# Shaping a minibinder against SarZ

A tryptophan on the first helix of the HTH-type transcriptional regulator SarZ offers a broad ring for a partner to rest against. Around it lie hydrophobic side chains, mixed with asparagines and acidic residues. The starting design, a helical minibinder of 76 residues, meets this surface mainly through its second and third helices.

Target sequence: MMEEKFSILINLLWERCIKNLNNILTEDEANKFSNNDYYYLLVIQSLQKPNLSLIAEKLSLTKPAVSVIVRKLMNMNLITKVQSVEDKRVFIVELTEKGSNILSGDRSIYKWVTDNMADIVDKEEDLKIIEKIIFGLVERLEGMNE

Starting binder: SLDEKFKELKKELKEFLKNQGVPEEFQEKFLKMADAAFKRFKKKVKGNEELQFQIFKRLLMFFAAIYAAIVVKSMQ

Computed backbone of the complex, before any changes:
Amino acid sequence: MMEEKFSILINLLWERCIKNLNNILTEDEANKFSNNDYYYLLVIQSLQKPNLSLIAEKLSLTKPAVSVIVRKLMNMNLITKVQSVEDKRVFIVELTEKGSNILSGDRSIYKWVTDNMADIVDKEEDLKIIEKIIFGLVERLEGMNE
Amino acid sequence: SLDEKFKELKKELKEFLKNQGVPEEFQEKFLKMADAAFKRFKKKVKGNEELQFQIFKRLLMFFAAIYAAIVVKSMQ
């Protein structure tokens, strides 16, 4: 009973994640888009308009490896590379609306879960448990790097 | 294969639950729920299996954290 309910819940949420992704990416793009690409978008967003050197440092990769990643994501129109106003020798990377929508689609699903858990729980003691869970999950999601 | 990826994921889930203080009995209960979820996932996955499995994995890890918090709280 619980196993069946959990199986249904996880797969409904998973299907919604896939649907959001397929609404943003073409079929060809979706076949090429990897979990590492998703992680790279997360890192770029978190660094807020990083240059290539900062991306390389954060990912523990060489600058040539980062250049390959950036080219792939640019070809999918998920990021742009622009010349820095302050230093024209520096290129910064930022997410396009398309790239940002991939990340926000996932966040809305996790937010939906946490919001609805708070609405379902009606005791103050149970709400404190939910608050601790939400805080801990935010820390874990911000720390995820696979 | 997806089966091999899930076998590794179950090891990760069990270790995570253990590190959170979840007793083995409750670790095994969560792994049974994960088994049922994976069985349904396998029937539905199409196209980019690696990406779709990683999305599934992230959701399972998310609920493993919720489960651990609930179980540990119930022991207090």

That tryptophan is target Trp14. Binder helix 2 runs along the target from Met2 to Glu15, while helix 3 reaches from target Phe33 and Asn35, past Trp14, to Tyr110 and Leu137. All structures and outcomes here come from computed predictions, with no affinity measured.

Each trial applies mutations to the parent, meaning the best design so far. Mutated residues always belong to the binder, and they carry forward only when the variant outranks its parent.

## Trial 1

Arg58 to Met, Phe62 to Ile and Ala65 to Asn make a far poorer predicted binder. In the parent, Arg58 forms a salt bridge with target Asp106, hydrogen-bonds to Asn35 and leans on Tyr38. Phe62 covers target Tyr110 and Val113, and Ala65 touches Leu137. The variant cannot be placed reliably, so the lost charge and ring are only plausible causes.

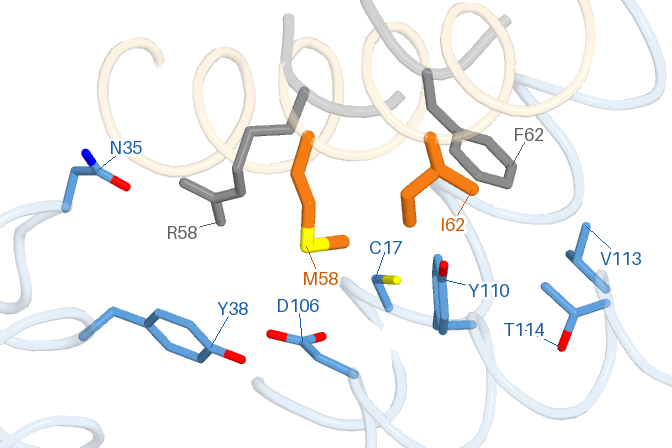
Arg58 to Met and Phe62 to Ile, with old side chains gray, new ones orange, and target residues including Asp106 and Tyr110 blue. Here and below, any dashes link polar atoms that lie close in one sampled model; a bond that most other predictions lack is treated as absent in the text.

## Trial 2

With Lys44 to Arg, Leu51 to Phe and Leu60 to Phe, the modelled interaction gets much weaker. Arg44 keeps the salt bridge to target Glu15 but loses lysine's packing against Trp14. Phe51 adds target Leu21, Ser34 and Tyr38 to leucine's partners, and Phe60 reaches Ile10 as well as Phe6. These mostly broader contacts do not explain the drop.

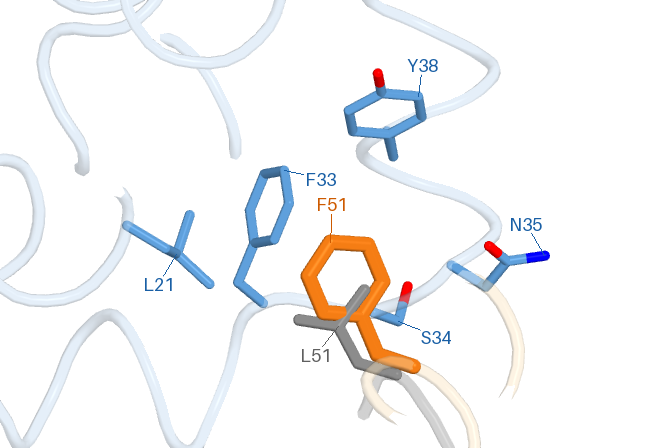
Leu51 to Phe beside target Leu21, Phe33, Asn35 and Tyr38.

## Trial 3

Met33 to Tyr with Phe62 to Ala is predicted to be very harmful. Tyr33 retains methionine's contacts with target Met2, Glu3 and Phe6. Ala62 meets target Leu137 and Leu141 in place of Tyr110 and Val113, and binder Leu59 also leaves Tyr110. Uncovering that patch may be costly, though neither mutation is tested alone.

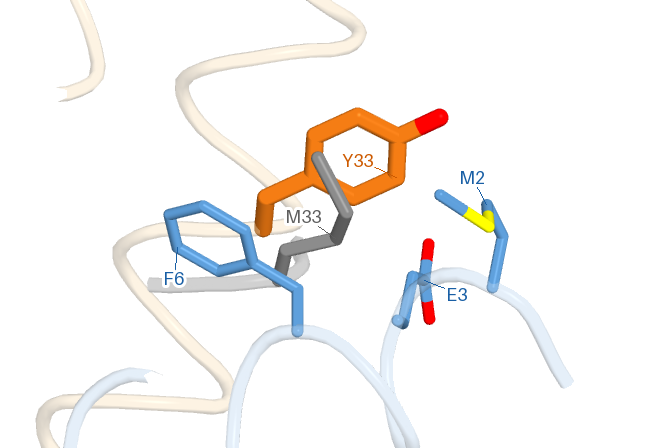
Met33 to Tyr near target Met2, Glu3 and Phe6.

## Trial 4

Phe16 to Leu, Phe62 to Asn and Ala65 to Phe give a design that is inferior by the score. Position 16 has no stable target contact in either form. The small, polar Asn62 only grazes target Tyr110, and Phe65, despite its size, loses alanine's contact with Leu137. Binder Phe63 also parts from target Val113, suggesting looser hydrophobic packing along helix 3.

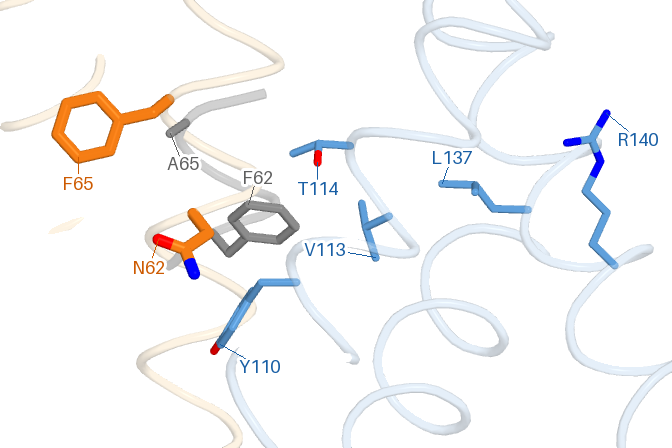
Phe62 to Asn and Ala65 to Phe, with target Tyr110, Val113 and Leu137.

## Trial 5

After Met33 to Asn and Phe56 to Tyr, the design is predicted to bind much more weakly. Asn33 keeps target Glu3 and Phe6 but loses Met2, while Tyr56 stays on Ile10. Binder Leu51 slips off target Asn35. Both mutations put polar groups beside hydrophobic side chains, where they may shed water without gaining a hydrogen bond in return.

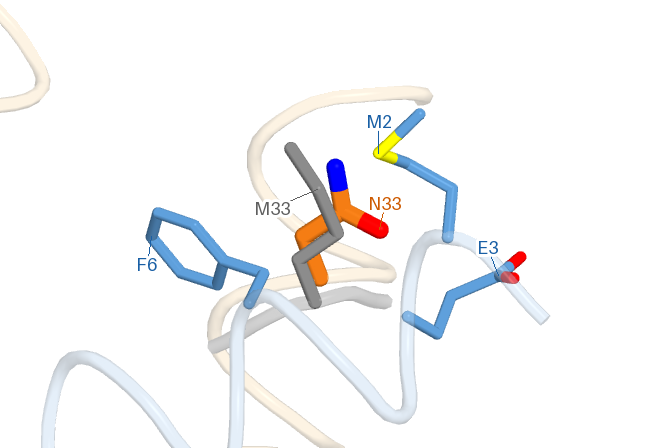
Met33 to Asn facing target Met2, Glu3 and Phe6.

## Trial 6

Lys32 to Arg with Met33 to Leu is predicted to be harmless, and the parent stays. Arg32 forms a salt bridge with target Glu3, which lysine hardly reaches. Leu33 preserves methionine's contacts, as might be expected of a similarly sized hydrophobic residue. Meanwhile, binder Arg40 trades its hydrogen bond to target Ser7 for simple packing.

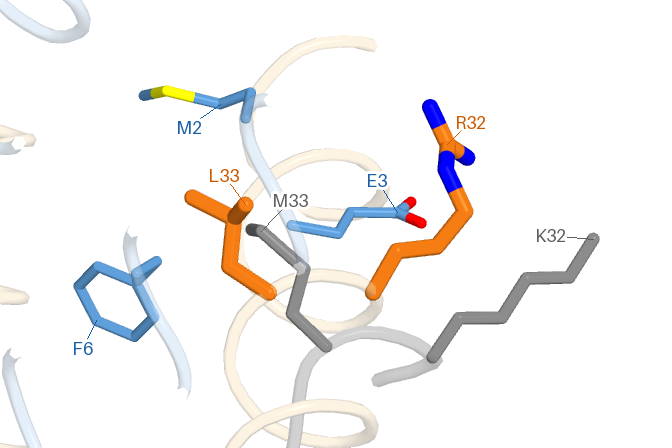
Met33 to Leu and Lys32 to Arg, with target Met2, Glu3 and Phe6.

## Trial 7

Lys44 to Ser, Phe56 to Trp and Phe62 to Tyr leave the modelled interaction about the same, and are not kept. Ser44 exchanges the salt bridge with target Glu15 for a hydrogen bond to Asn11, and Trp56 spans Ile10 and Trp14. Tyr62 preserves the ring's packing and hydrogen-bonds to target Thr114 and the Tyr110 backbone. Contacts lost by binder Ala36 and Ala37 may offset these additions.

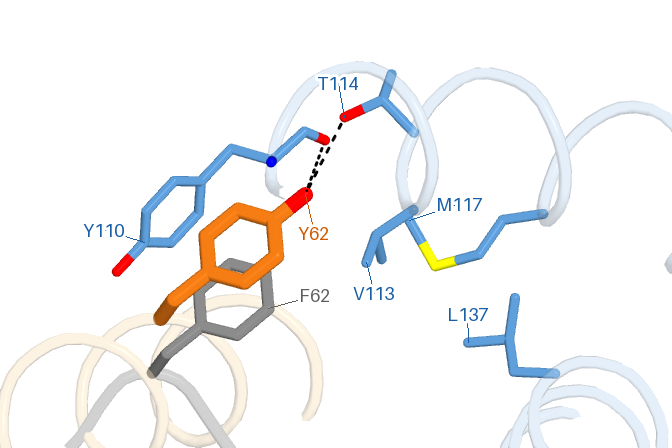
Phe62 to Tyr beside target Tyr110, Val113 and Thr114.

## Trial 8

Arg40 to Glu and Gln54 to Asn come out about level by the score, leaving the parent in place. Arg40 pairs with target Glu4 and contacts Ser7, Ile8 and Asn11, whereas Glu40 merely brushes Ser7 and Asn11. Asn54 gains a hydrogen bond to target Asn35 as binder Arg58 loses its own. Either the Arg40 contacts matter little or the other changes compensate.

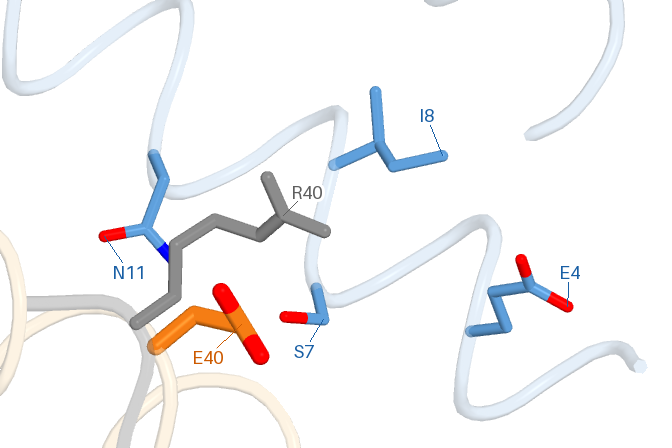
Arg40 to Glu near target Glu4, Ser7, Ile8 and Asn11.

## Trial 9

Ala36 to Glu together with Arg58 to Gln yields a much poorer predicted binder. Glu36 keeps alanine's contacts but brings a negative charge close to target Glu4. Neutral Gln58 gives up target Asn35, Tyr38 and Asp106, and only skims Tyr110. Repulsion at one site and a missing salt bridge at the other could both contribute.

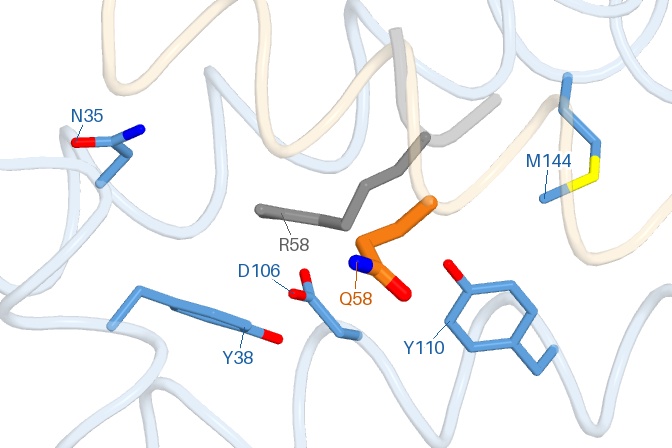
Arg58 to Gln with target Asn35, Tyr38, Asp106 and Tyr110.

## Trial 10

Phe30 to Tyr, Leu51 to Pro and Gln54 to Glu weaken the modelled interaction sharply. Tyr30 still rests on target Phe6, but Pro51 scarcely reaches target Phe33 and Asn35, where leucine packs. Position 54 shifts from target Asn35 to Tyr38, and binder Arg58 loses its hydrogen bond to Asn35. The hold on this part of the target probably loosens.

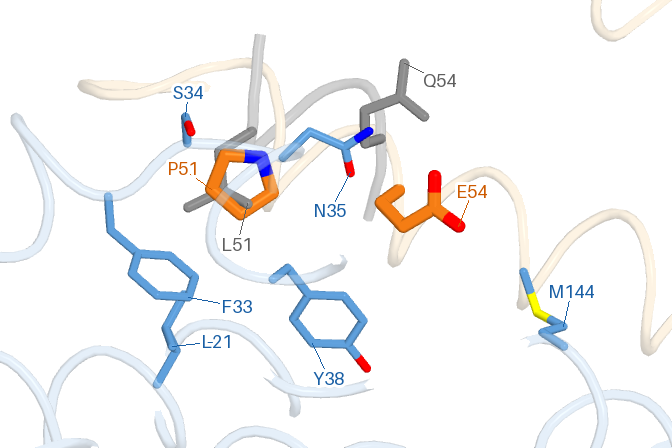
Leu51 to Pro and Gln54 to Glu, near target Phe33, Asn35 and Tyr38.

## Trial 11

The pair Leu51 to Lys and Phe62 to Leu is far inferior by the score. No trustworthy arrangement of the complex emerges, so the new contacts are unknown. Judging from the parent, lysine may bring an unsuitable charge beside target Phe33, while leucine may cover target Tyr110 and Val113 less well than a ring.

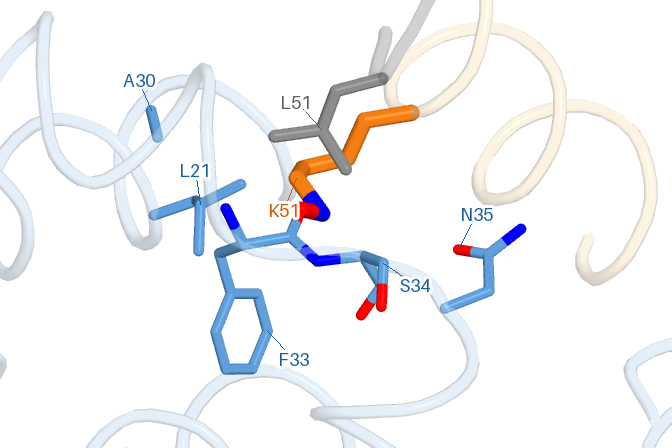
Leu51 to Lys with target Leu21, Phe33 and Asn35.

## Trial 12

Ala37 to Ser and Tyr67 to Phe are predicted to be helpful together, and both enter the new parent. Ser37 keeps target Ile10 and the backbone hydrogen bond to Asn11, but drops Phe6 and Ser7. Phe67 settles against target Ile130, whereas tyrosine has no lasting contact. Removing the hydroxyl plausibly suits that hydrophobic neighbour, though the credit cannot be divided.

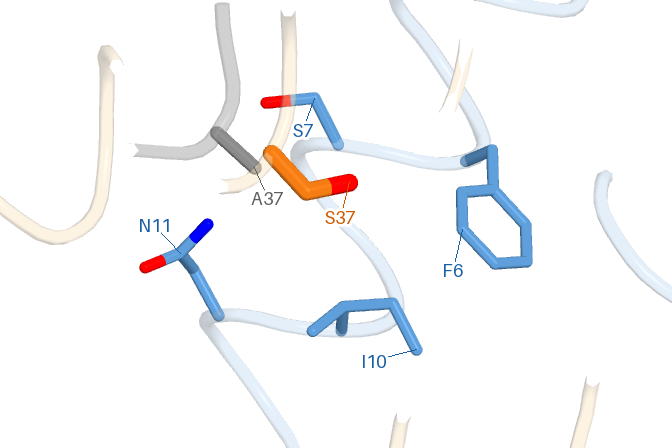
Ala37 to Ser among target Phe6, Ser7, Ile10 and Asn11.

## Trial 13

With Phe56 to Tyr and Leu59 to Ala, predicted binding is much weaker. Tyr56 touches target Trp14 as well as Ile10. Leu59 lies among target Leu13, Trp14 and Tyr110, but alanine packs only against Leu13, with a backbone hydrogen bond to Tyr110. The shorter side chain may leave a central hollow. Binder Arg58 also loses its salt bridge to target Asp106.

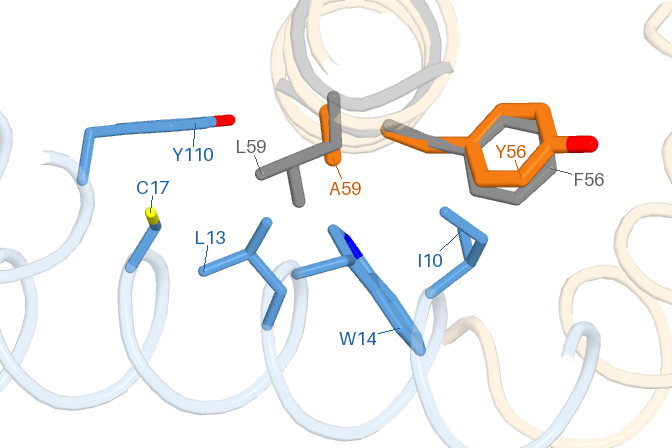
Leu59 to Ala and Phe56 to Tyr, with target Ile10, Leu13, Trp14 and Tyr110.

## Trial 14

Leu51 to Tyr, Gln54 to Asn and Ile55 to Lys give a design predicted to bind more tightly, which becomes the parent. Tyr51 extends beyond target Phe33 and Asn35 to Ile18, Leu21, Ser34 and Tyr38. Asn54 hydrogen-bonds to target Asn35. Lys55 leaves isoleucine's place on target Trp14 and Cys17 to lie against Tyr38 and pair with Asp106.

Asn54 and Lys55 thus take over the polar partners of binder Arg58. The benefit may depend on the combination, since Asn54 also appears in the level result of trial 8, and a ring at 51 in the steep drop of trial 2.

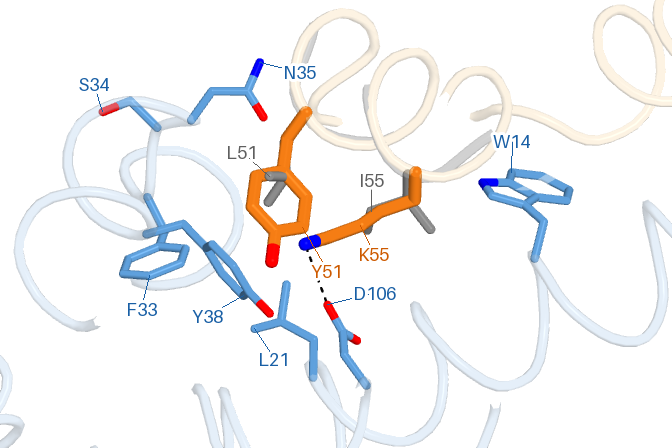
Leu51 to Tyr and Ile55 to Lys, with target Trp14, Phe33, Tyr38 and Asp106.

## Trial 15

Met33 to Leu, Gln52 to Met and Ile66 to Met produce a poorer predicted binder. Positions 33 and 52 keep their partners, and Met66 adds target Ile133 to Met117. The cost may be indirect: binder Arg40 loses its salt bridge to target Glu4, Asn54 its hydrogen bond to Asn35, and Phe56 its packing against Trp14.

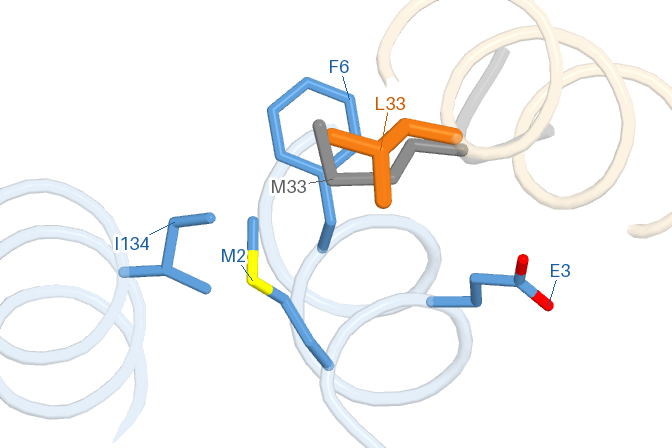
Met33 to Leu beside target Met2, Glu3, Phe6 and Ile134.

## Trial 16

Met33 to Trp plus Lys55 to Phe is predicted to be strongly harmful. Trp33 keeps methionine's partners and reaches target Ile130. Phe55 touches target Cys17, Ile18 and Asp106, but cannot balance the aspartate's charge, and binder Arg58 resumes that salt bridge. Binder Tyr51 loses target Ile18 and Asn35, so the new ring may be crowding its neighbour.

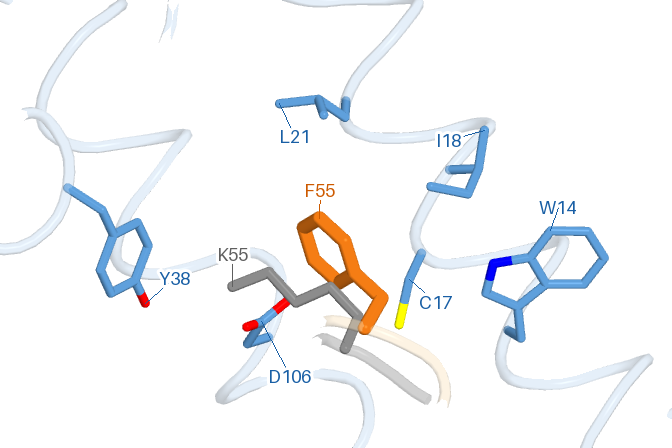
Lys55 to Phe among target Cys17, Ile18, Tyr38 and Asp106.

## Trial 17

Following Asn19 to Asp, Phe26 to Tyr and Lys55 to Ile, the modelled interaction gets weaker. Position 19 still makes no regular contact, and Tyr26 loses phenylalanine's packing against target Leu127. Ile55 returns to target Trp14 and Cys17, handing Asp106 back to binder Arg58, while Tyr51 loses target Ile18. Lysine may support this region better, although the reversal is not isolated.

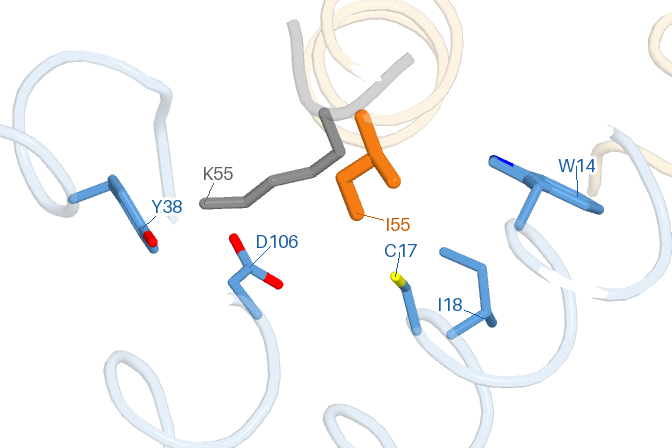
Lys55 to Ile with target Trp14, Cys17, Tyr38 and Asp106.

## What the predictions favor

The best design overall comes from trial 14. It carries Ala37 to Ser, Leu51 to Tyr, Gln54 to Asn, Ile55 to Lys and Tyr67 to Phe. It is superior to the start by the score, and its interface is confidently predicted.

Final binder: SLDEKFKELKKELKEFLKNQGVPEEFQEKFLKMADASFKRFKKKVKGNEEYQFNKFKRLLMFFAAIFAAIVVKSMQ

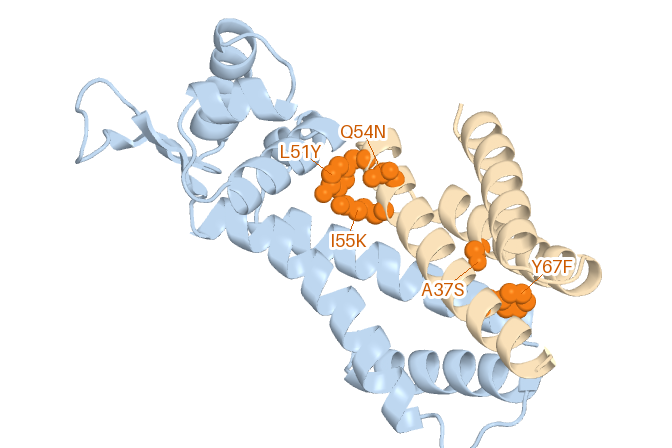
The final complex, with the target pale blue, the binder pale orange and side chains that differ from the start as orange spheres.

The predictions favor a well-filled hydrophobic centre. Binder Phe41, Phe56 and Leu59 gather around target Trp14, while binder Phe30, Met33, Leu60 and Phe63 cover target Phe6. Position 33 seems suited to a medium hydrophobic side chain, methionine or possibly leucine. Position 62 appears to need an aromatic ring, phenylalanine or tyrosine, against target Tyr110 and Val113. Phe67, introduced with Ser37, extends the packing to target Ile130.

At the start of helix 3, the favored combination is Tyr51 spread over the target's Phe33 loop, Asn54 hydrogen-bonded to target Asn35, and Lys55 offering a positive charge to target Asp106. The salt bridges of helix 2 look more negotiable, since variants gain or lose them with little net change.

The predictions discourage shrinking Leu59, removing the ring at 62, and placing proline or lysine at 51. They also disfavor designs with aromatic residues or asparagine at 33, tyrosine at 56, an acid beside target Glu4, or uncharged replacements for Lys55 or Arg58. Because every mutation comes with others, these preferences are best read as patterns across combinations.